Target, an ATPase from Ahniella affigens: MTHSLTIERRLPGPLERVWRYVADSELRSQWLAAGDLVPKPDAALELVWRNDQLSEATDLRPAGFAEVSSAVCTILSIEPPRHLRFDWPGVGEVTIDLSESSAGVLLRLTHRAIPNLAMRHMVGAGWHAHLDILVALIDGTQAPSFWSHWQTLKRQYESAANT

Starting nanobody, numbered sequentially along the chain: QVQLVESGGGSVQAGGSLRLSCAASGTTGSIAVMGWFRQAPGKEREGVAALMLMFGLSYYADSVKGRFTVSLDNAKNTVYLQMNSLKPEDTALYYCAAVRGIRSDDPFGLDYDYWGQGTQVTVSA

This is the structural model for those sequences.
Amino acid sequence: MTHSLTIERRLPGPLERVWRYVADSELRSQWLAAGDLVPKPDAALELVWRNDQLSEATDLRPAGFAEVSSAVCTILSIEPPRHLRFDWPGVGEVTIDLSESSAGVLLRLTHRAIPNLAMRHMVGAGWHAHLDILVALIDGTQAPSFWSHWQTLKRQYESAANT
Amino acid sequence: QVQLVESGGGSVQAGGSLRLSCAASGTTGSIAVMGWFRQAPGKEREGVAALMLMFGLSYYADSVKGRFTVSLDNAKNTVYLQMNSLKPEDTALYYCAAVRGIRSDDPFGLDYDYWGQGTQVTVSA
């Protein structure tokens, strides 16, 4: 049995600015992960997380987490400035779609084929926390510190599954 | 290329404790899972504990749950296996293993990319 999730965020535009935070390694590292993106199907996308850098100095990494984590993903489809889909081996398939409206930019993240519920809690809380940081960056507001925010969200995801 | 070196094995009486260490070196930044496996004479190698480093998730074989704990020391690039309440049936050669990708299979699959040489644990009745 596999699991899926969808998370949406509304962001100020323009669309191309939001896309740069998805596509550009330096900008993406400020909320998610570094890694050069070659905009071609079948290209490798190596994502490198350094979540301590998204956290305040007093917000310590929990036990069991590596300080640096990476994954070699594969781009499945990409249509700049509005669509990226990639395979994350062993974790699932991620799609990021951007669309414009009069209210700004809607970012929709879908993560499907998540292998088990424990991982769904982890990546669900992970995406939620990372996307909250992205929103804060683009809005110019104070971002939450990643590790404590993620731990709070993980407890919420675990509680929702028990209802 | 990753090298894994186990240490901390030895002999202990039933009910005792040991802590195994697995020091990793080389290109360790993309290791996704570190696992502990064991093999008793005449038996197949079996998974004992695993730590998924990207997500901080630990897994345990049913036979060791509540007695064994896997942990990570990032500064030393070392994974530990704390083994408490040891039983004679825990006697085995203990291997550390690492794999770069997360698999959708059981975390105790034997197709890990890198293996240490093993450290012997002997538990007397």
């Amino acid at each position: 049995m596999t699991h899926s999730l969808t998370i949406e965020r509304r962001l100020p535009g323009p669309l191309e600015r939001v896309w740069r935070y998805v596509a550009d390694s330096e900008l993406r590292s400020q909320w998610l992960a570094a890694g050069d993106l070659v905009p071609k199907p079948d290209a490798a996308l190596e994502l490198v997380w350094r979540n301590d850098q998204l956290s305040e100095a007093t917000d310590l990494r929990p036990a069991g987490f590596a300080e640096v984590s990476s994954a070699v993903c594969t781009i499945l489809s990409i249509e700049p400035p509005r669509h990226l889909r990639f395979d994350w081996p062993g974790v699932g398939e991620v799609t990021i779609d951007l669309s414009e409206s009069s209210a700004g930019v809607l970012l929709r993240l879908t993560h499907r084929a998540i292998p088990n519920l424990a991982m769904r809690h982890m990546v669900g809380a992970g995406w939620h926390a990372h996307l909250d940081i992205l929103v804060a960056l683009i809005d110019g507001t104070q971002a939450p510190s990643f590790w404590s925010h993620w731990q709070t969200l993980k407890r919420q995801y675990e509680s929702a599954a028990n209802t | 290329q990753v090298q894994l070196v186990e240490s901390g094995g030895g002999s202990v009486q039933a009910g005792g404790s040991l802590r195994l260490s697995c020091a990793a070196s080389g290109t360790t930044g993309s290791i996704a899972v570190m696992g502990w496996f064991r093999q008793a004479p005449g038996k197949e190698r079996e998974g004992v504990a695993a730590l998924m480093l990207m997500f901080g998730l630990s897994y345990y074989a049913d036979s060791v749950k509540g007695r064994f704990t896997v942990s990570l020391d990032n500064a030393k690039n070392t994974v530990y296996l704390q083994m408490n309440s040891l039983k004679p049936e825990d006697t085995a050669l203990y291997y550390c293993a690492a794999v770069r990708g997360i698999r959708s299979d059981d975390p105790f699959g034997l197709d890990y990319d890198y293996w240490g040489q093993g450290t012997q644990v002997t538990v007397s009745a």

All structures and binding outcomes here were computed, and none was measured in an experiment.

## Step 1: M54A/R100K/I102Y

Against M54A/R100K/I102Y, the starting design was predicted to be by far the better binder and remained the template, the best design so far. In CDR2, M54 had nestled against target W49, S69, S70 and W88. In CDR3, I102 had rested on target G90 and V91, while R100 had no stable partner. The variant could not be placed reliably. Alanine probably gave up much of methionine's packing, but its effect was not isolated.

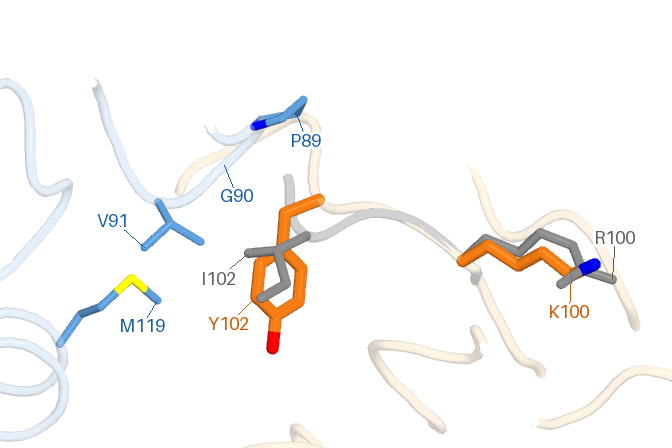
I102Y and R100K laid onto the template's pose, with old side chains gray, new ones orange, and target P89, G90, V91 and M119 blue. In every panel, a dashed line is a polar contact in that particular model; the text goes by what most predictions agree on, which may be fewer bonds.

## Step 2: G56Y/L57I/I102Q

Taken together, G56Y/L57I/I102Q appeared to strongly disfavor predicted binding. Binder G56 had grazed target G64 and F65, L57 had leaned on target M122, and I102 had covered target G90 and V91. No convincing complex emerged. Tyrosine may have crowded the target loop, or polar glutamine may have suited the nonpolar patch poorly.

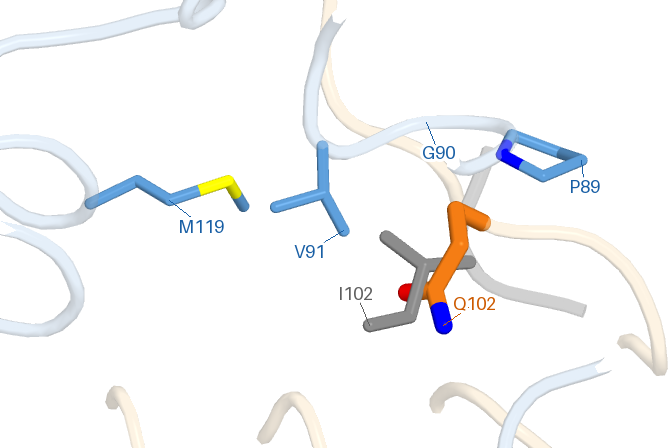
I102Q beside target P89, G90, V91 and M119.

## Step 3: T28I/L53A/G101V

As a result of T28I/L53A/G101V, predicted affinity was gained, and the variant became the template. Binder A53 kept leucine's backbone hydrogen bond to target A66 and now also packed against that residue. Where T28 and G101 had lacked steady contacts, I28 brushed target A66 and V101 settled on target P89, whose ring suits a small hydrophobic partner.

Elsewhere, binder G29 gained a backbone hydrogen bond with target S70, framework L72 shifted from target G64 to F65, and I102 lost its contact with target V91. The loops may have seated more closely, though no single edit could be credited.

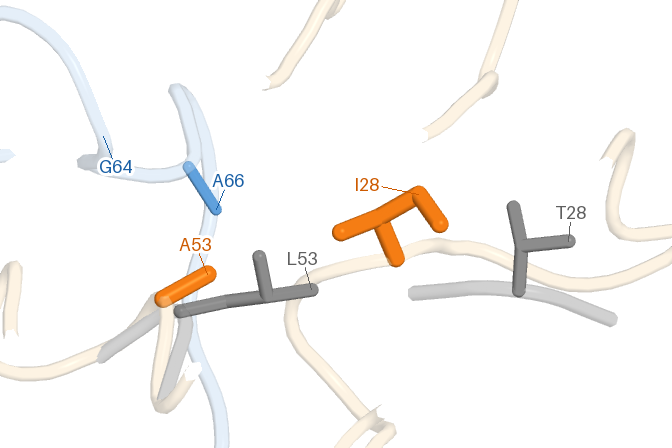
L53A and T28I with target G64 and A66.

## Step 4: S30R/L51D/L57E

With S30R/L51D/L57E, the variant was expected to bind far less well than the template. Binder S30 had skimmed target S70, while L51 and L57 had lain against target G64 and M122 respectively. The variant had no dependable binding mode. Replacing both leucines with carboxylates, which are costly to bury, was one plausible cause.

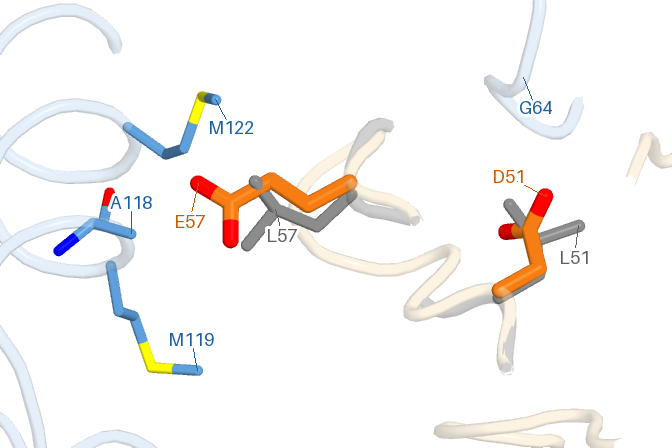
L57E and L51D laid onto the template's pose, near target G64, A118, M119 and M122.

## Step 5: M34I

Taken on its own, M34I appeared to disfavor modelled binding and was dropped. Neither side chain at this CDR1 position held a steady target contact, but binder L72 lost its packing against target F65. Any effect was presumably indirect, perhaps through the support this position gives the loops.

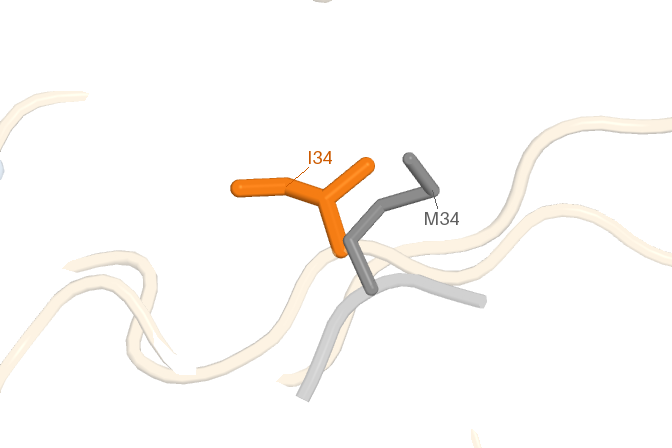
M34I, with no target residue close enough to draw.

## Step 6: L51W/A53G

As a result of L51W/A53G, much predicted affinity was lost. Binder W51 kept leucine's contact with target G64 and added a hydrogen bond to its backbone. Binder M52 and D105 also gained packing against target M119 and P115 respectively.

However, G53 only grazed target G64, F65 and A66, without alanine's backbone bond and packing at A66. Framework N74 lost its hydrogen bond and packing with target E67, and L72 left target F65. The new contacts apparently could not make up for a looser hold on this loop.

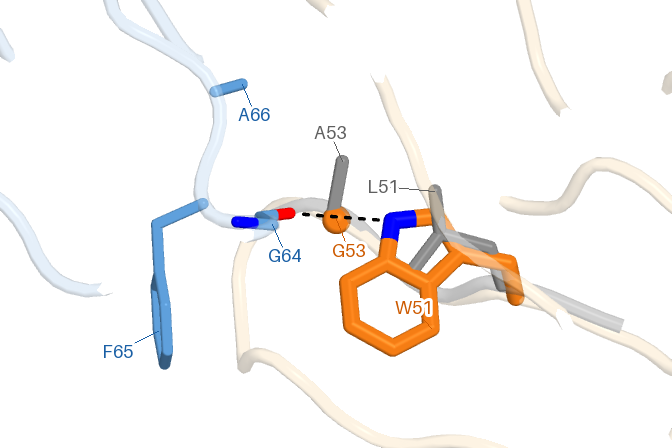
A53G and L51W with target G64, F65 and A66.

## Step 7: M54N/F55I

The template was predicted to far outperform M54N/F55I as a binder. Binder M54 and F55 had shared target W88, with F55 also reaching target V91, M119, M122 and V123. The variant's placement was uncertain. A polar asparagine and a smaller, branched isoleucine probably filled this hydrophobic surface poorly.

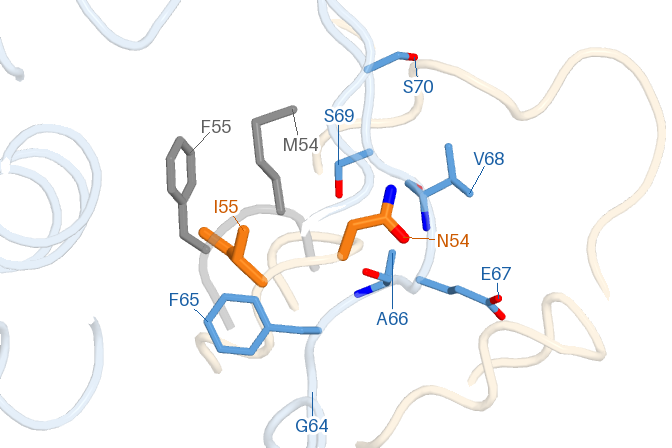
F55I and M54N laid onto the template's pose, alongside target G64 through S70.

## Step 8: I31L/A32G

Taken as a pair, I31L/A32G appeared to favor predicted binding, and both edits entered the template. Neither CDR1 position made a steady target contact before or after, so the contacts did not explain the gain. A change in the loop's preferred shape was one possibility.

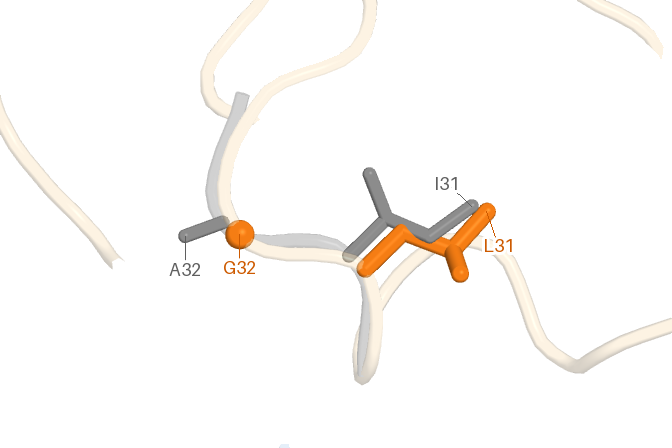
I31L and A32G, with no target residue near enough to show.

## Step 9: G56F/L57F

With G56F/L57F, computed affinity fell sharply. The light touch of binder G56 on target G64 and F65, and the packing of L57 against target M122, gave way to an unresolved complex. Two adjacent aromatic rings may have been too bulky here.

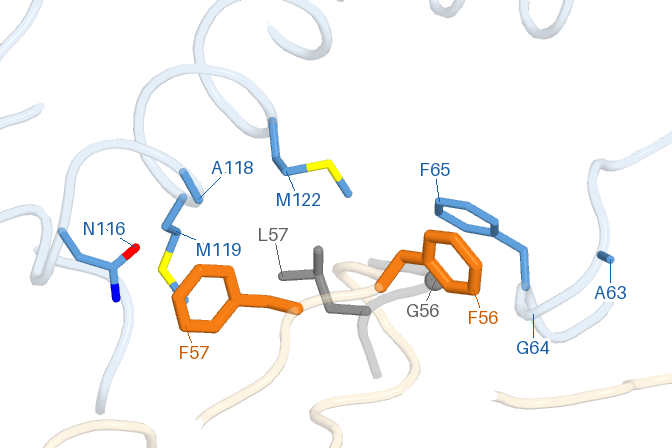
L57F and G56F near target G64, F65, M119 and M122.

## Step 10: S30R/L57Y/I102Y

Against S30R/L57Y/I102Y, the template remained much the better predicted binder. Its S30 had lightly met target S70, L57 had contacted target M122, and I102 was by now back against target V91. The variant found no reliable fit. All three replacements were larger and more polar, and any could have been responsible.

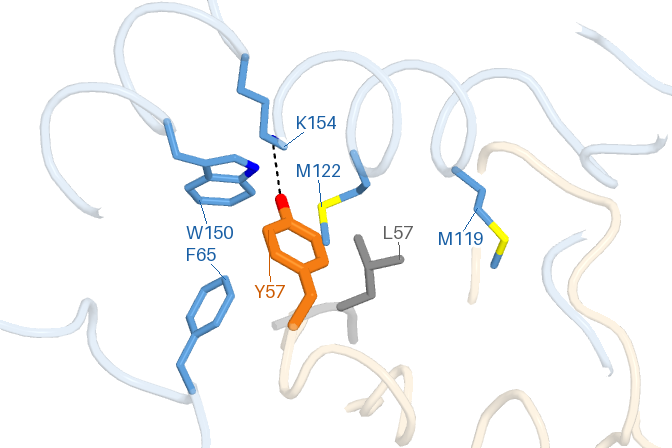
L57Y with target F65, M119, M122, W150 and K154.

## Step 11: G109S

On its own, G109S appeared to strongly disfavor computed binding. This CDR3 glycine had no steady target contact, yet the variant could not be placed with confidence. The contacts offered no explanation, though the loop may need a backbone conformation that glycine adopts more easily.

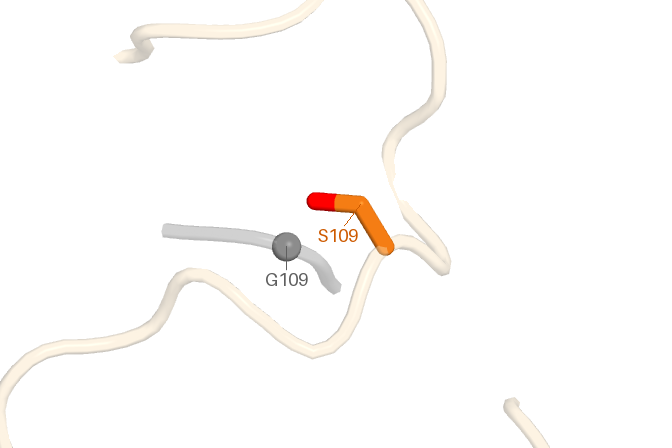
G109S, with no target residue within drawing range.

## Step 12: G29L/G56F/I102V

As a result of G29L/G56F/I102V, a great deal of predicted affinity was lost. Binder G29 had bonded to the backbone of target S70, G56 had skimmed target G64 and F65, and I102 had rested on target V91. No trustworthy arrangement was found. Side chains at either glycine may have obstructed a close approach.

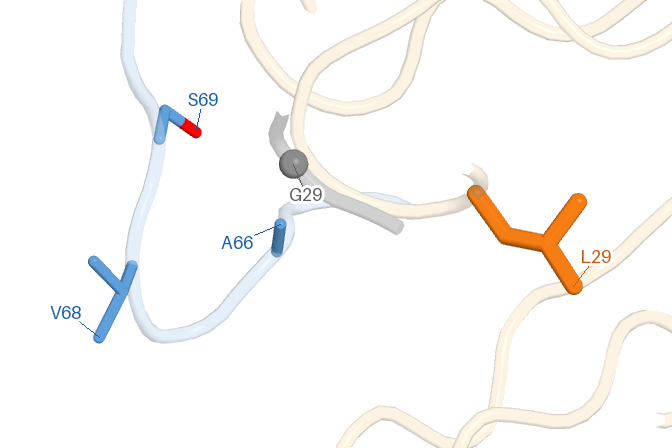
G29L laid onto the template's pose, near target A66, V68 and S69.

## Step 13: G56D

G56D was expected to leave the template the far better binder. Glycine had made only glancing contact with target G64 and F65, but aspartate alone left the complex undefined. This suggested that the position needs glycine's small size or backbone freedom, consistent with the earlier tyrosine and phenylalanine variants.

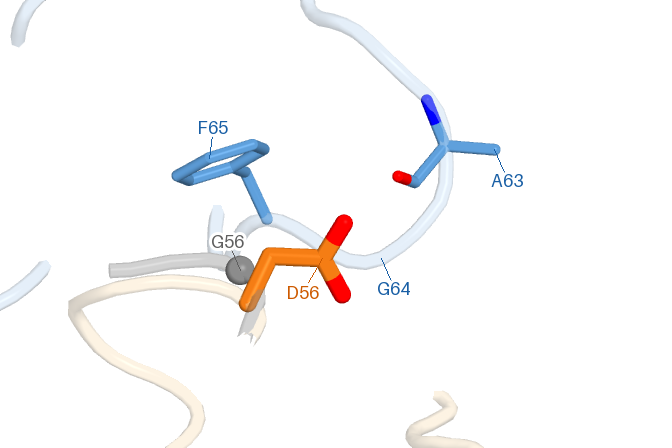
G56D beside target A63, G64 and F65.

## Step 14: G29N/G56H

Taken together, G29N/G56H appeared to weigh heavily against predicted binding. With no credible pose, neither the backbone bond from binder G29 to target S70 nor the approach of G56 to target G64 and F65 had a clear counterpart. Losing G56 may have been enough, so the tolerance of position 29 stayed unknown.

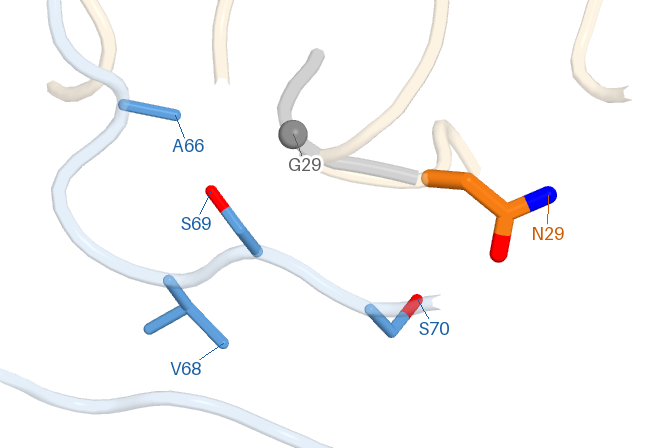
G29N laid onto the template's pose, with target A66, V68, S69 and S70.

## Step 15: M52I

As a result of M52I, modelled affinity was gained, and the edit joined the template. This CDR2 methionine had only brushed target M119, and isoleucine made no steady contact, so the contacts did not account for the improvement. The less flexible, branched side chain may have steadied the loop.

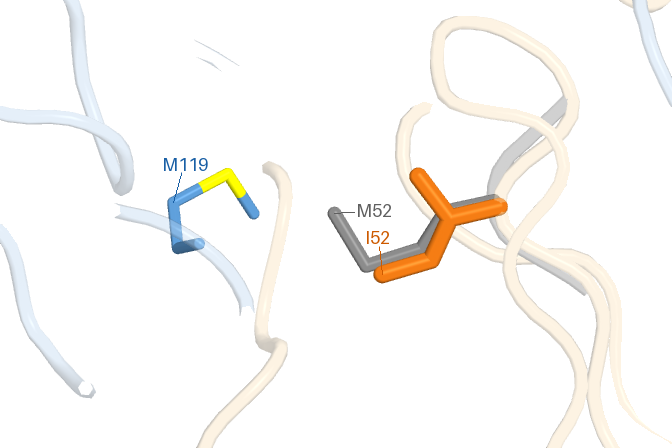
M52I with target M119.

## Step 16: A53R/M54N/I102E

With A53R/M54N/I102E, the variant was predicted to fall far behind the template as a binder. Binder A53 had fitted against target A66, M54 against target W49, S69, S70 and W88, and I102 against target V91. The variant had no well-defined position, plausibly because charged or polar groups replaced three nonpolar ones.

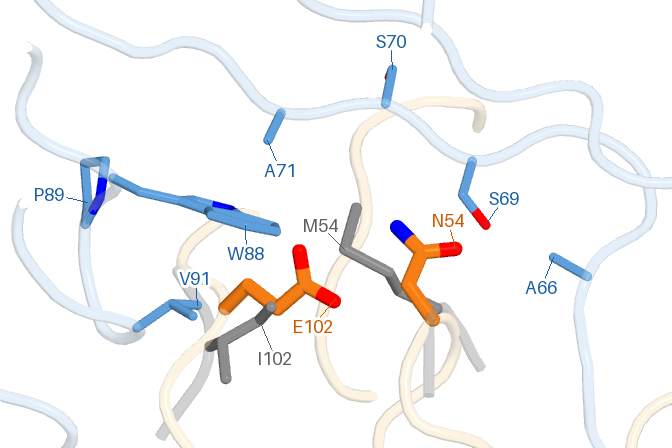
M54N and I102E laid onto the template's pose, near target S69, S70, W88 and V91.

## The best design

The best design came from step 15 and carried T28I/I31L/A32G/M52I/L53A/G101V. It was predicted to bind far better than the start, with a confidently modelled interface.

Final sequence: QVQLVESGGGSVQAGGSLRLSCAASGTIGSLGVMGWFRQAPGKEREGVAALIAMFGLSYYADSVKGRFTVSLDNAKNTVYLQMNSLKPEDTALYYCAAVRVIRSDDPFGLDYDYWGQGTQVTVSA

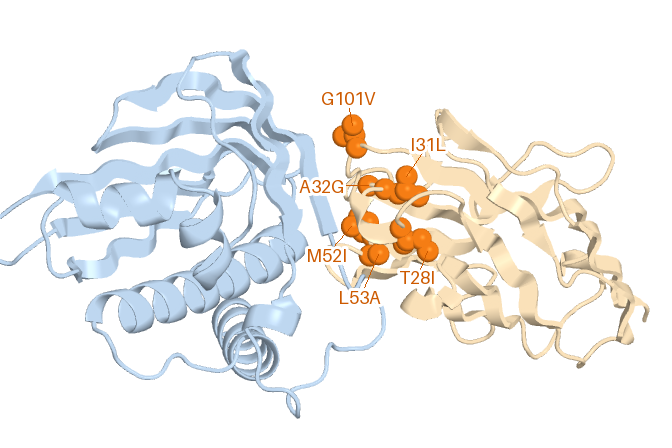
The whole final complex, with the target pale blue, the binder pale orange and side chains that differ from the start as orange spheres.

## What the predictions favored

The predictions favored a hydrophobic center in CDR2: a long nonpolar M54 against target W49, S69, S70 and W88, an aromatic F55 against target W88, V91, M119, M122 and V123, and an aliphatic L57 on target M122. CDR3 extended this patch with V101 on target P89 and I102 on target V91, while its polar S104 and D105 hydrogen-bonded to target N116.

Bonds to the target's backbone surrounded that center. The small binder residues G29 and A53 paired with target S70 and A66 respectively. Framework N74 bonded to target F65 and E67, with L72 packed against target A66.

The clearest things to avoid were replacing binder G56 or G109, where single edits caused large predicted losses, and M34I, which cost less. Polar or charged residues at the hydrophobic contacts, aromatics at binder position 57 and glycine at 53 also fared badly, though only in combination with other edits. The predictions also favored the conservative edits I31L/A32G and M52I, which added no target contact.